User: The target is a DUF1488 domain-containing protein from Pseudomonadota.

Target sequence: MMAGTKLLLETLRLADGGRVVCEVSAPDGSRAVSVIEASFFEEFIGGPKAEMTPQRQSRIVRENMGYLESEAERLWRQGARELVIR

Starting nanobody, numbered sequentially: QVQLQESGGGLVQPGGSLRLSCTASESLSSLAVVGWYRQISGKERELVARIFIRFGTADYSDSVKGRFTITRDNTKNTVYLQMNSLKRGDTAVYYCNARPRGSSPGDFIWGQGTQVTVSS

Folding the sequences together gives this model.
Amino acid sequence: MMAGTKLLLETLRLADGGRVVCEVSAPDGSRAVSVIEASFFEEFIGGPKAEMTPQRQSRIVRENMGYLESEAERLWRQGARELVIR
Amino acid sequence: QVQLQESGGGLVQPGGSLRLSCTASESLSSLAVVGWYRQISGKERELVARIFIRFGTADYSDSVKGRFTITRDNTKNTVYLQMNSLKRGDTAVYYCNARPRGSSPGDFIWGQGTQVTVSS
């Protein structure tokens, strides 16, 4: 049975520029790198005084895994091997 | 600049219901988040509920969970706050706010407010 693309949350780390890097398990079983850009997280700034903290970024990733995995799979199937999600 | 118009406030008895409307001057798809805040007399403005437009997810303050529901109608560029089981402590001026997509994270637009009074 083919497995879908899955975020490997144990690999999640912060990167420069407000980005988050997390490895994925690709449909062929190989690993790829997803880079979640700051612009994705900016969609979740909900109030005028809110700050985007690392803890909040981690929570957003966990709460939106379905979307992120779907986007990672789309990019992988289009031939990308560094999966940039915006 | 997007403009927001609230409506639906008024006087209601405890246990009653009201629906607030926030109509945007542009498509809701141009907004990242739309929220309802309230200012109880003598207190700072506080979050009531908000909806993140791209993902359709909503947040609620603990004081309104289970009683209030935020929804939207994209065809009318309107976000609603359904308020059920109203209590005297819900008396406040209710404000709609929003942040346009692609704007600076702090660029929130506010409506003028609508009064909700819960009193017998």

Reply: Every structure here, and every gain, loss or lack of change in binding, is a computational estimate rather than a measurement.

User: The binder's Phe108, in CDR3, rests against target Gly46, Gly47 and Pro48. How does tyrosine in its place change affinity?

Reply: It probably lowers it sharply. No reliable pose emerges, so the reason is uncertain, but this loop may not accommodate an added hydroxyl.

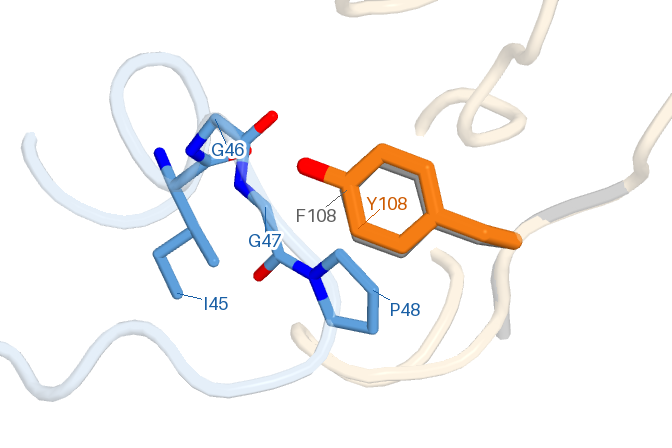
Tyrosine (orange) in place of Phe108 (gray), overlaid on the parent pose beside target Ile45 to Pro48 (blue). The close-ups each come from a single predicted structure, whose polar contacts are dashed; only those that persist from model to model count as bonds in the text.

User: Does aspartate in place of Phe108, against that same loop, hurt binding?

Reply: Yes, predicted binding falls. The pose is again uncertain, though a small, charged group plausibly cannot replace the ring's packing.

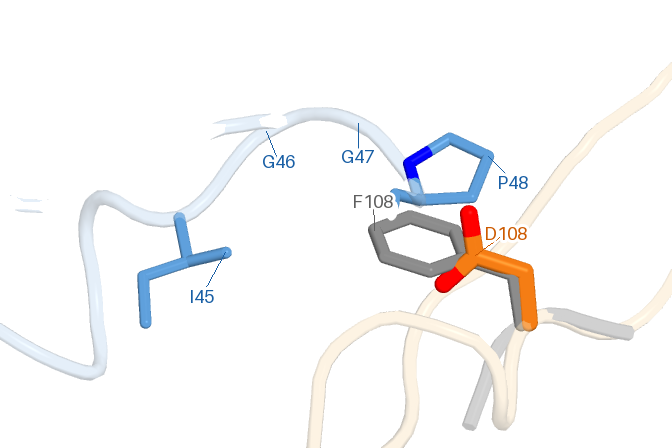
Aspartate in place of Phe108, overlaid on the parent pose beside target Ile45 to Pro48.

User: Arg99 in CDR3 hydrogen-bonds to the backbone of target Glu42 and Ile45. Does methionine in its place improve binding?

Reply: No, the candidate is predicted to bind far worse. It has no dependable pose, but methionine's inability to donate those bonds may be responsible.

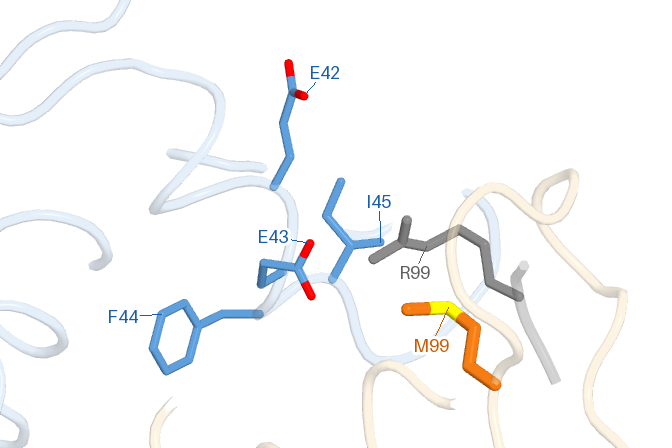
Methionine in place of Arg99, with target Glu42 to Ile45.

User: Gly106 in CDR3 grazes target Pro48. True or false: aspartate in its place would boost affinity.

Reply: False; predicted affinity stays level. Aspartate hydrogen-bonds to the backbone of target Lys49, perhaps only repaying the cost of shedding water. The starting nanobody remains the parent sequence.

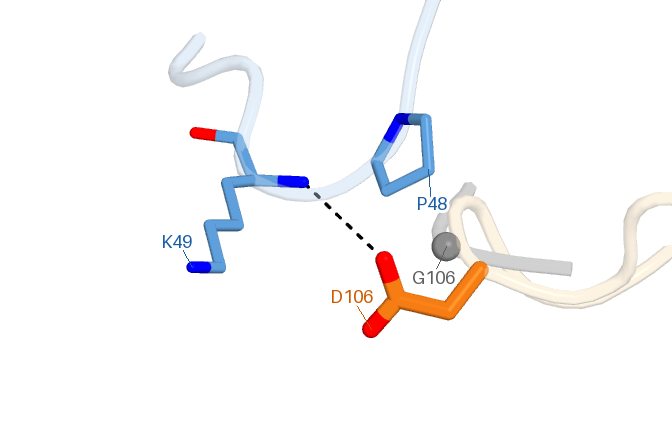
Aspartate in place of Gly106, with target Pro48 and Lys49.

User: Arg50 in CDR2 lies against target Gly46, near target Arg56. True or false: with proline in its place, the candidate binds less tightly than the parent sequence.

Reply: False; it is predicted to bind more tightly, and Pro50 is carried forward. The Gly46 contact survives, while binder Tyr37 gains packing against target Gly47, and binder Trp110 against target Pro48. Removing repulsion between the arginines probably helps.

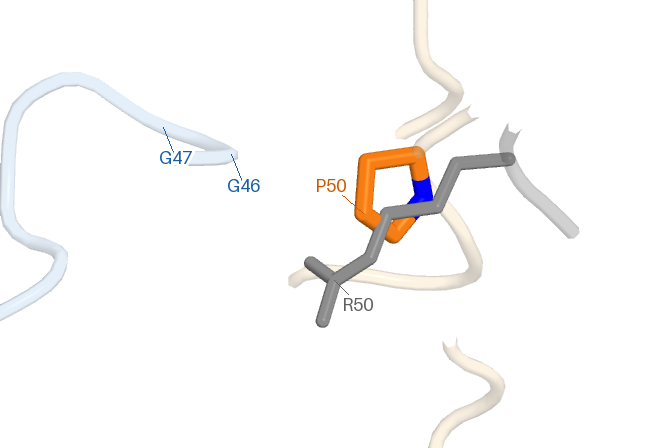
Proline in place of Arg50, with target Gly46 and Gly47.

User: Asn97 in CDR3 just reaches target Pro48. How does leucine in its place change affinity?

Reply: It probably raises it, so Leu97 joins the parent sequence. Leucine only brushes target Gly46 to Pro48, but binder Tyr37 gains packing and a backbone hydrogen bond with Pro48, while binder Pro105 loses its packing against target Ile45. The benefit may be indirect, through better seating of the loop.

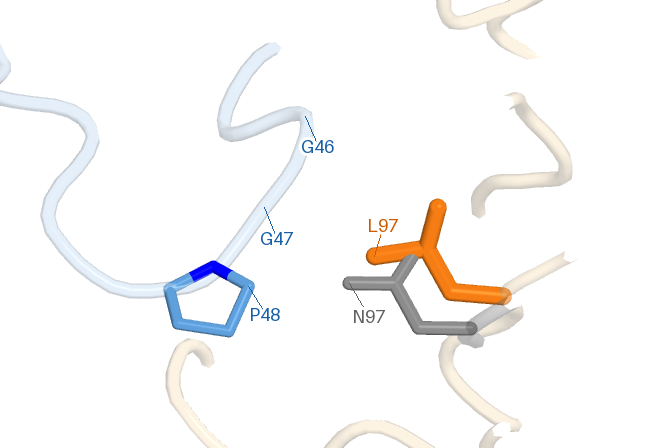
Leucine in place of Asn97, with target Gly46 to Pro48.

User: In CDR2, Phe52 contacts target Phe44 and Gly46, and Thr57 skims Phe44. Does methionine in place of Phe52, with serine in place of Thr57, hurt binding?

Reply: Yes, modelled binding weakens, and neither is kept. Met52 meets target Glu43 and Phe44 but loses Gly46, while Ser57 still skims Phe44. Losing the flat ring may matter, though the two effects cannot be separated.

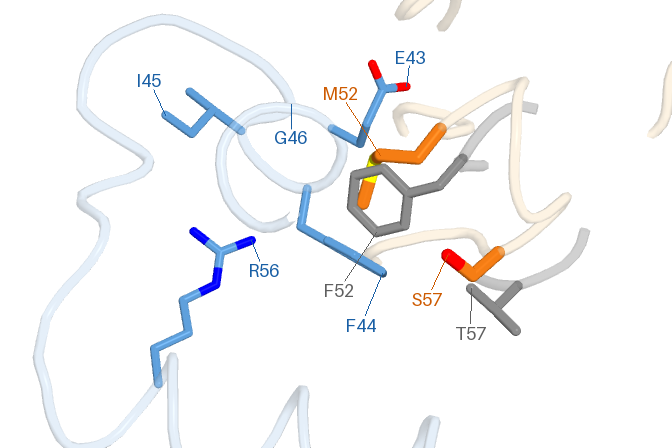
Methionine and serine in place of Phe52 and Thr57, with target Glu43 to Gly46 and Arg56.

User: Asp59 in CDR2 forms salt bridges with target Arg56 and Arg59. Does tyrosine in its place make binding better?

Reply: No, predicted binding is much worse. Tyrosine packs against and hydrogen-bonds to target Glu63, and binder Phe52 gains packing as binder Val33 and Arg54 lose some. The lost salt bridges probably outweigh the gains.

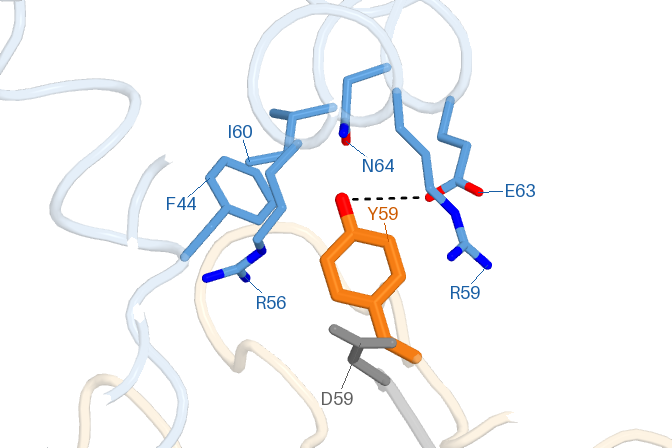
Tyrosine in place of Asp59, with target residues including Arg56, Arg59 and Glu63.

User: Val33 in CDR1 sits against target Gly46, and binder Thr57 skims target Phe44. True or false: threonine in place of Val33, with serine in place of Thr57, would boost affinity.

Reply: True, computed affinity rises, and both enter the parent sequence. Thr33 keeps the packing and hydrogen-bonds to the backbone of target Ile45, while Ser57 still skims Phe44. Binder Pro105 and Phe108 gain packing against Ile45, though binder Tyr37 and Arg99 lose their bonds to target Pro48 and Ile45, respectively. Thr33's hydroxyl is a plausible contributor, but neither substitution is tested alone.

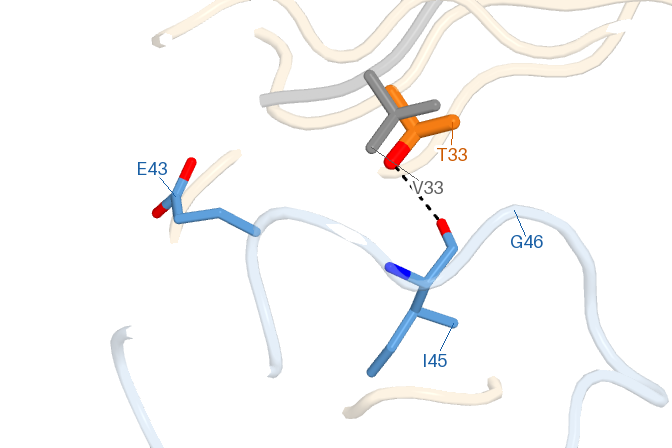
Threonine in place of Val33, with target Glu43, Ile45 and Gly46.

User: Binder Phe108 now covers target Ile45 to Pro48. True or false: with methionine in its place, the candidate binds less tightly than the parent sequence.

Reply: True, it is expected to bind less tightly. Methionine retains only target Gly47 and Pro48, suggesting that a flexible chain covers this loop less well than a broad ring.

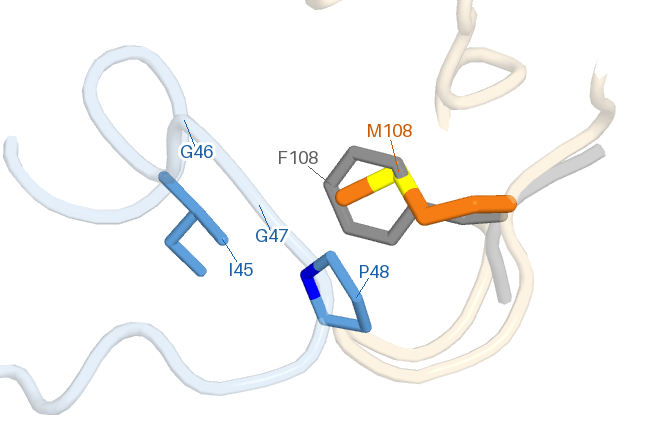
Methionine in place of Phe108, with target Ile45 to Pro48.

User: Binder Ser57 lightly contacts target Phe44. How does aspartate in its place change affinity?

Reply: It probably lowers it. The new carboxylate sits near target Glu63, and the like charges presumably repel.

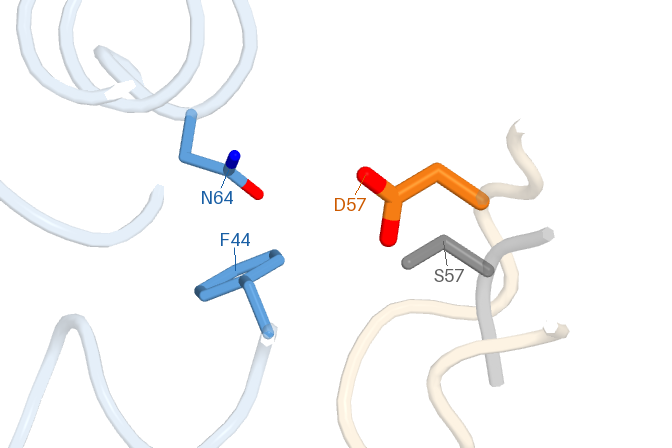
Aspartate in place of Ser57, with target Phe44 and Asn64.

User: Phe55 in CDR2 nestles among the target's helical Phe40, Glu43, Phe44 and Tyr67, while binder Leu97 brushes target Gly47 and Pro48. Does valine in place of Phe55, with serine in place of Leu97, hurt binding?

Reply: Yes, predicted binding drops steeply. Val55 keeps the aromatic neighbours but loses Glu43, Ser97 makes no lasting contact, and binder Asp59 loses its bridge to target Arg56. Both substitutions remove nonpolar surface, so either could be responsible.

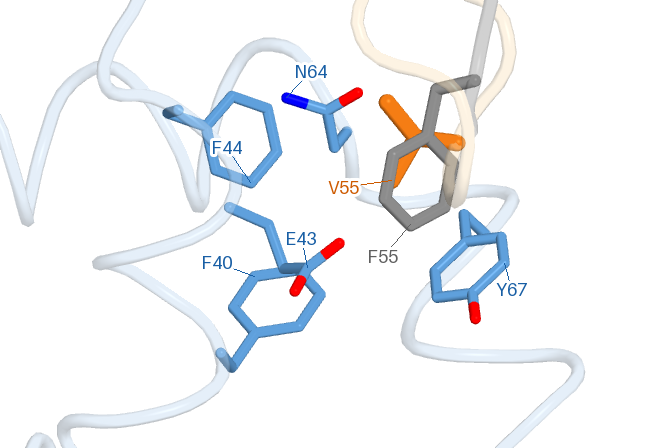
Valine in place of Phe55, with target Phe40, Glu43, Phe44, Asn64 and Tyr67.

User: Pro105 in CDR3 leans on target Ile45. Does serine in its place improve binding?

Reply: No, modelled binding stays about the same, and Pro105 remains. Serine also rests against Ile45, so this contact seems not to require proline's ring.

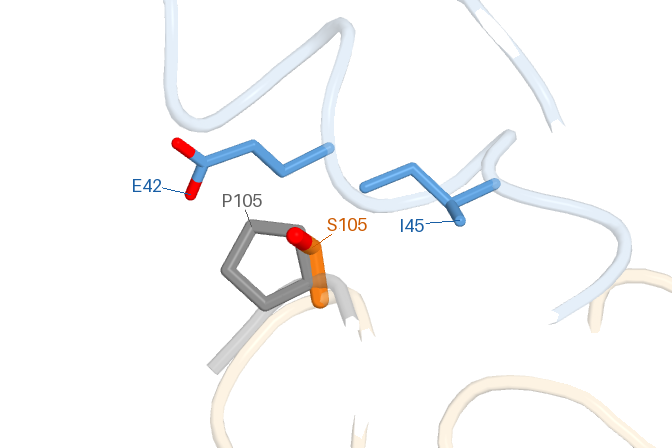
Serine in place of Pro105, with target Glu42 and Ile45.

User: True or false: tryptophan in place of binder Phe55, amid target Phe40, Glu43, Phe44 and Tyr67, would boost affinity.

Reply: False; predicted affinity falls a long way. Tryptophan keeps those neighbours, but binder Arg54 loses its packing against target Glu43 and its bond to the backbone of target Arg86. The larger ring may push Arg54 aside.

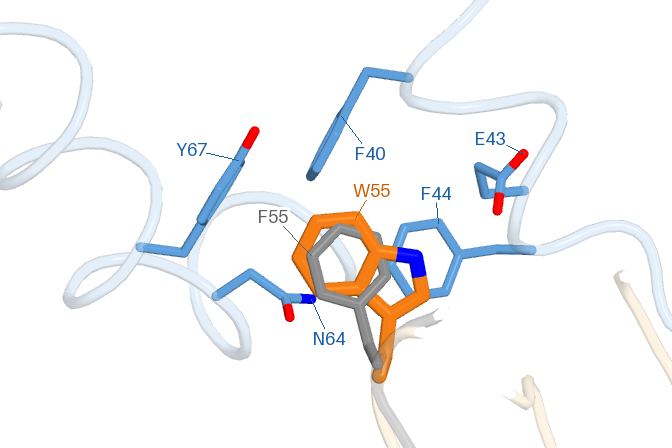
Tryptophan in place of Phe55, with target Phe40, Glu43, Phe44, Asn64 and Tyr67.

User: Binder Pro105 meets target Ile45, and binder Phe108 spans target Ile45 to Pro48. True or false: serine in place of Pro105, with proline in place of Phe108, gives weaker binding than the parent sequence.

Reply: True, computed binding is far weaker. Ser105 only grazes target Lys49, and Pro108 target Gly47 and Pro48. Binder Phe52 and Trp110 lose packing against the loop, though binder Arg99 gains some. Since Ser105 alone is neutral, replacing Phe108 is the likelier cause.

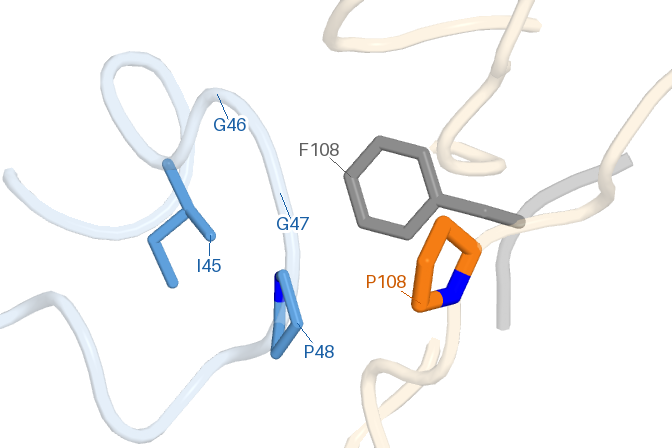
Proline in place of Phe108, with target Ile45 to Pro48.

User: Binder Thr33 bonds to the backbone of target Ile45 and rests against target Gly46. How does isoleucine in its place change affinity?

Reply: It probably lowers it greatly. Isoleucine still meets Gly46, but the hydrogen bond disappears, as does binder Phe108's packing against Ile45. Both the missing hydroxyl and the extra bulk may count.

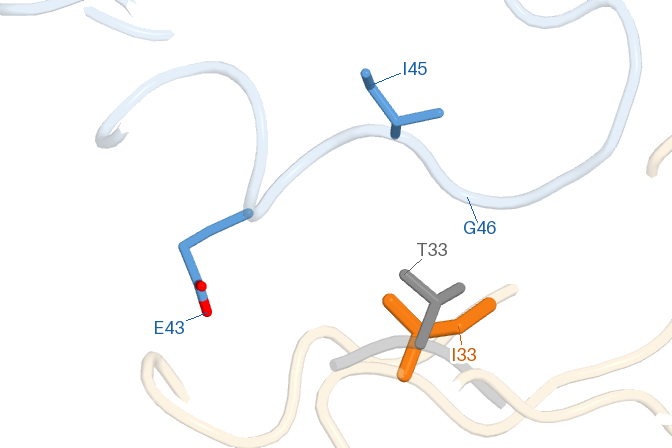
Isoleucine in place of Thr33, with target Glu43, Ile45 and Gly46.

User: Arg54 in CDR2 lies along target Glu43 and hydrogen-bonds to target Tyr67 and the backbone of target Arg86. Does glutamate in its place hurt binding?

Reply: Yes, the predicted loss is large. There is no trustworthy pose, but reversing the charge beside Glu43 could cause repulsion while disrupting those bonds.

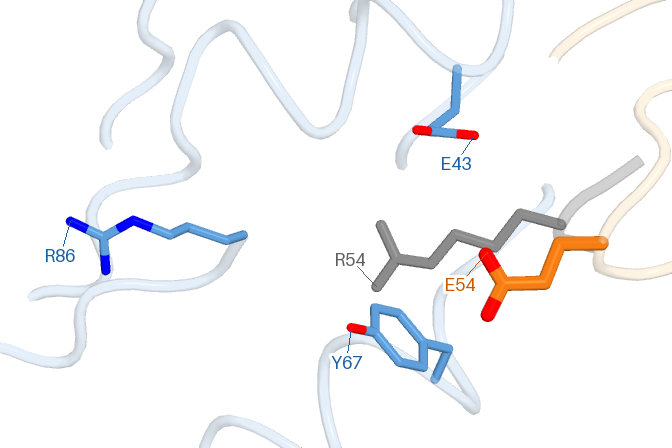
Glutamate in place of Arg54, overlaid on the parent pose beside target Glu43, Tyr67 and Arg86.

User: Arg101 in CDR3 forms a salt bridge with target Glu43. Does tyrosine in its place make binding better?

Reply: No, it is expected to be far worse. Tyrosine scarcely reaches Glu43. Binder Arg54 takes over the bridge but loses its bond to target Arg86, and binder Tyr37 regains its bond to target Pro48. The interface seems to need both arginines in separate roles.

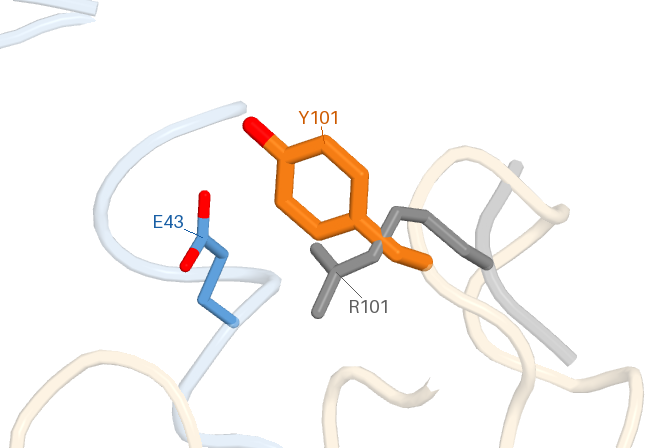
Tyrosine in place of Arg101, with target Glu43.

User: Binder Gly106 still grazes target Pro48. True or false: aspartate in its place would boost the current parent sequence's affinity.

Reply: False; predicted affinity is essentially unchanged, so glycine stays. Aspartate also just grazes Pro48, consistent with a peripheral position.

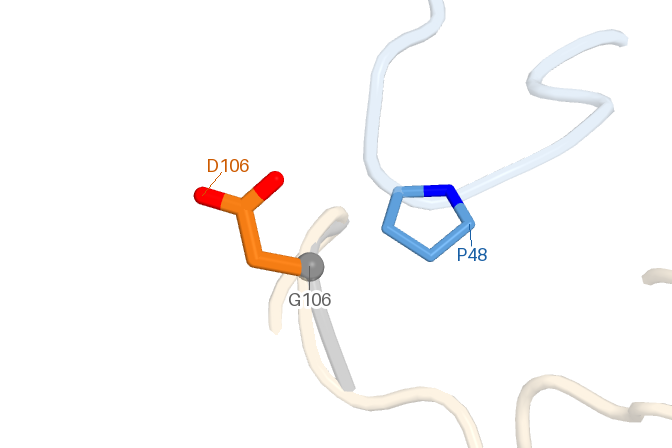
Aspartate in place of Gly106, with target Pro48.

User: Which candidate is best overall?

Reply: The one carrying Thr33, Pro50, Ser57 and Leu97, which has a confidently modelled interface and is predicted to bind far better than the starting nanobody.

Its sequence: QVQLQESGGGLVQPGGSLRLSCTASESLSSLATVGWYRQISGKERELVAPIFIRFGSADYSDSVKGRFTITRDNTKNTVYLQMNSLKRGDTAVYYCLARPRGSSPGDFIWGQGTQVTVSS

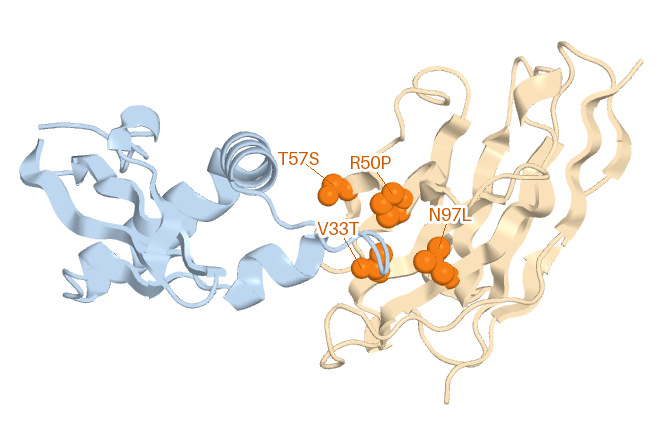
The final complex, with the target pale blue, the binder pale orange and substituted side chains as orange spheres.

User: What does this target want from a binder?

Reply: The predictions favor close cover of the target's Ile45 to Pro48 loop, whose glycines leave the backbone accessible. The binder supplies this with phenylalanine at 108, a small hydrogen-bonding threonine at 33, and support from Phe52 and the framework's Tyr37 and Trp110. Compact, uncharged proline is preferred to arginine at 50, and nonpolar leucine to asparagine at 97. Against the target's aromatic helical patch, phenylalanine appears to be the best size at 55.

They also favor matched polar partners: binder Arg101 with target Glu43, binder Asp59 with target Arg56, binder Arg99 with the backbone of target Glu42, and binder Arg54 with target Tyr67 and the Arg86 backbone.

The binder tolerates serine at 105 and aspartate at 106 without predicted gain. The predictions argue against removing those charged anchors, replacing Phe108, adding bulk at 33 or 55, or placing like charges together, as with arginine at 50 or aspartate at 57.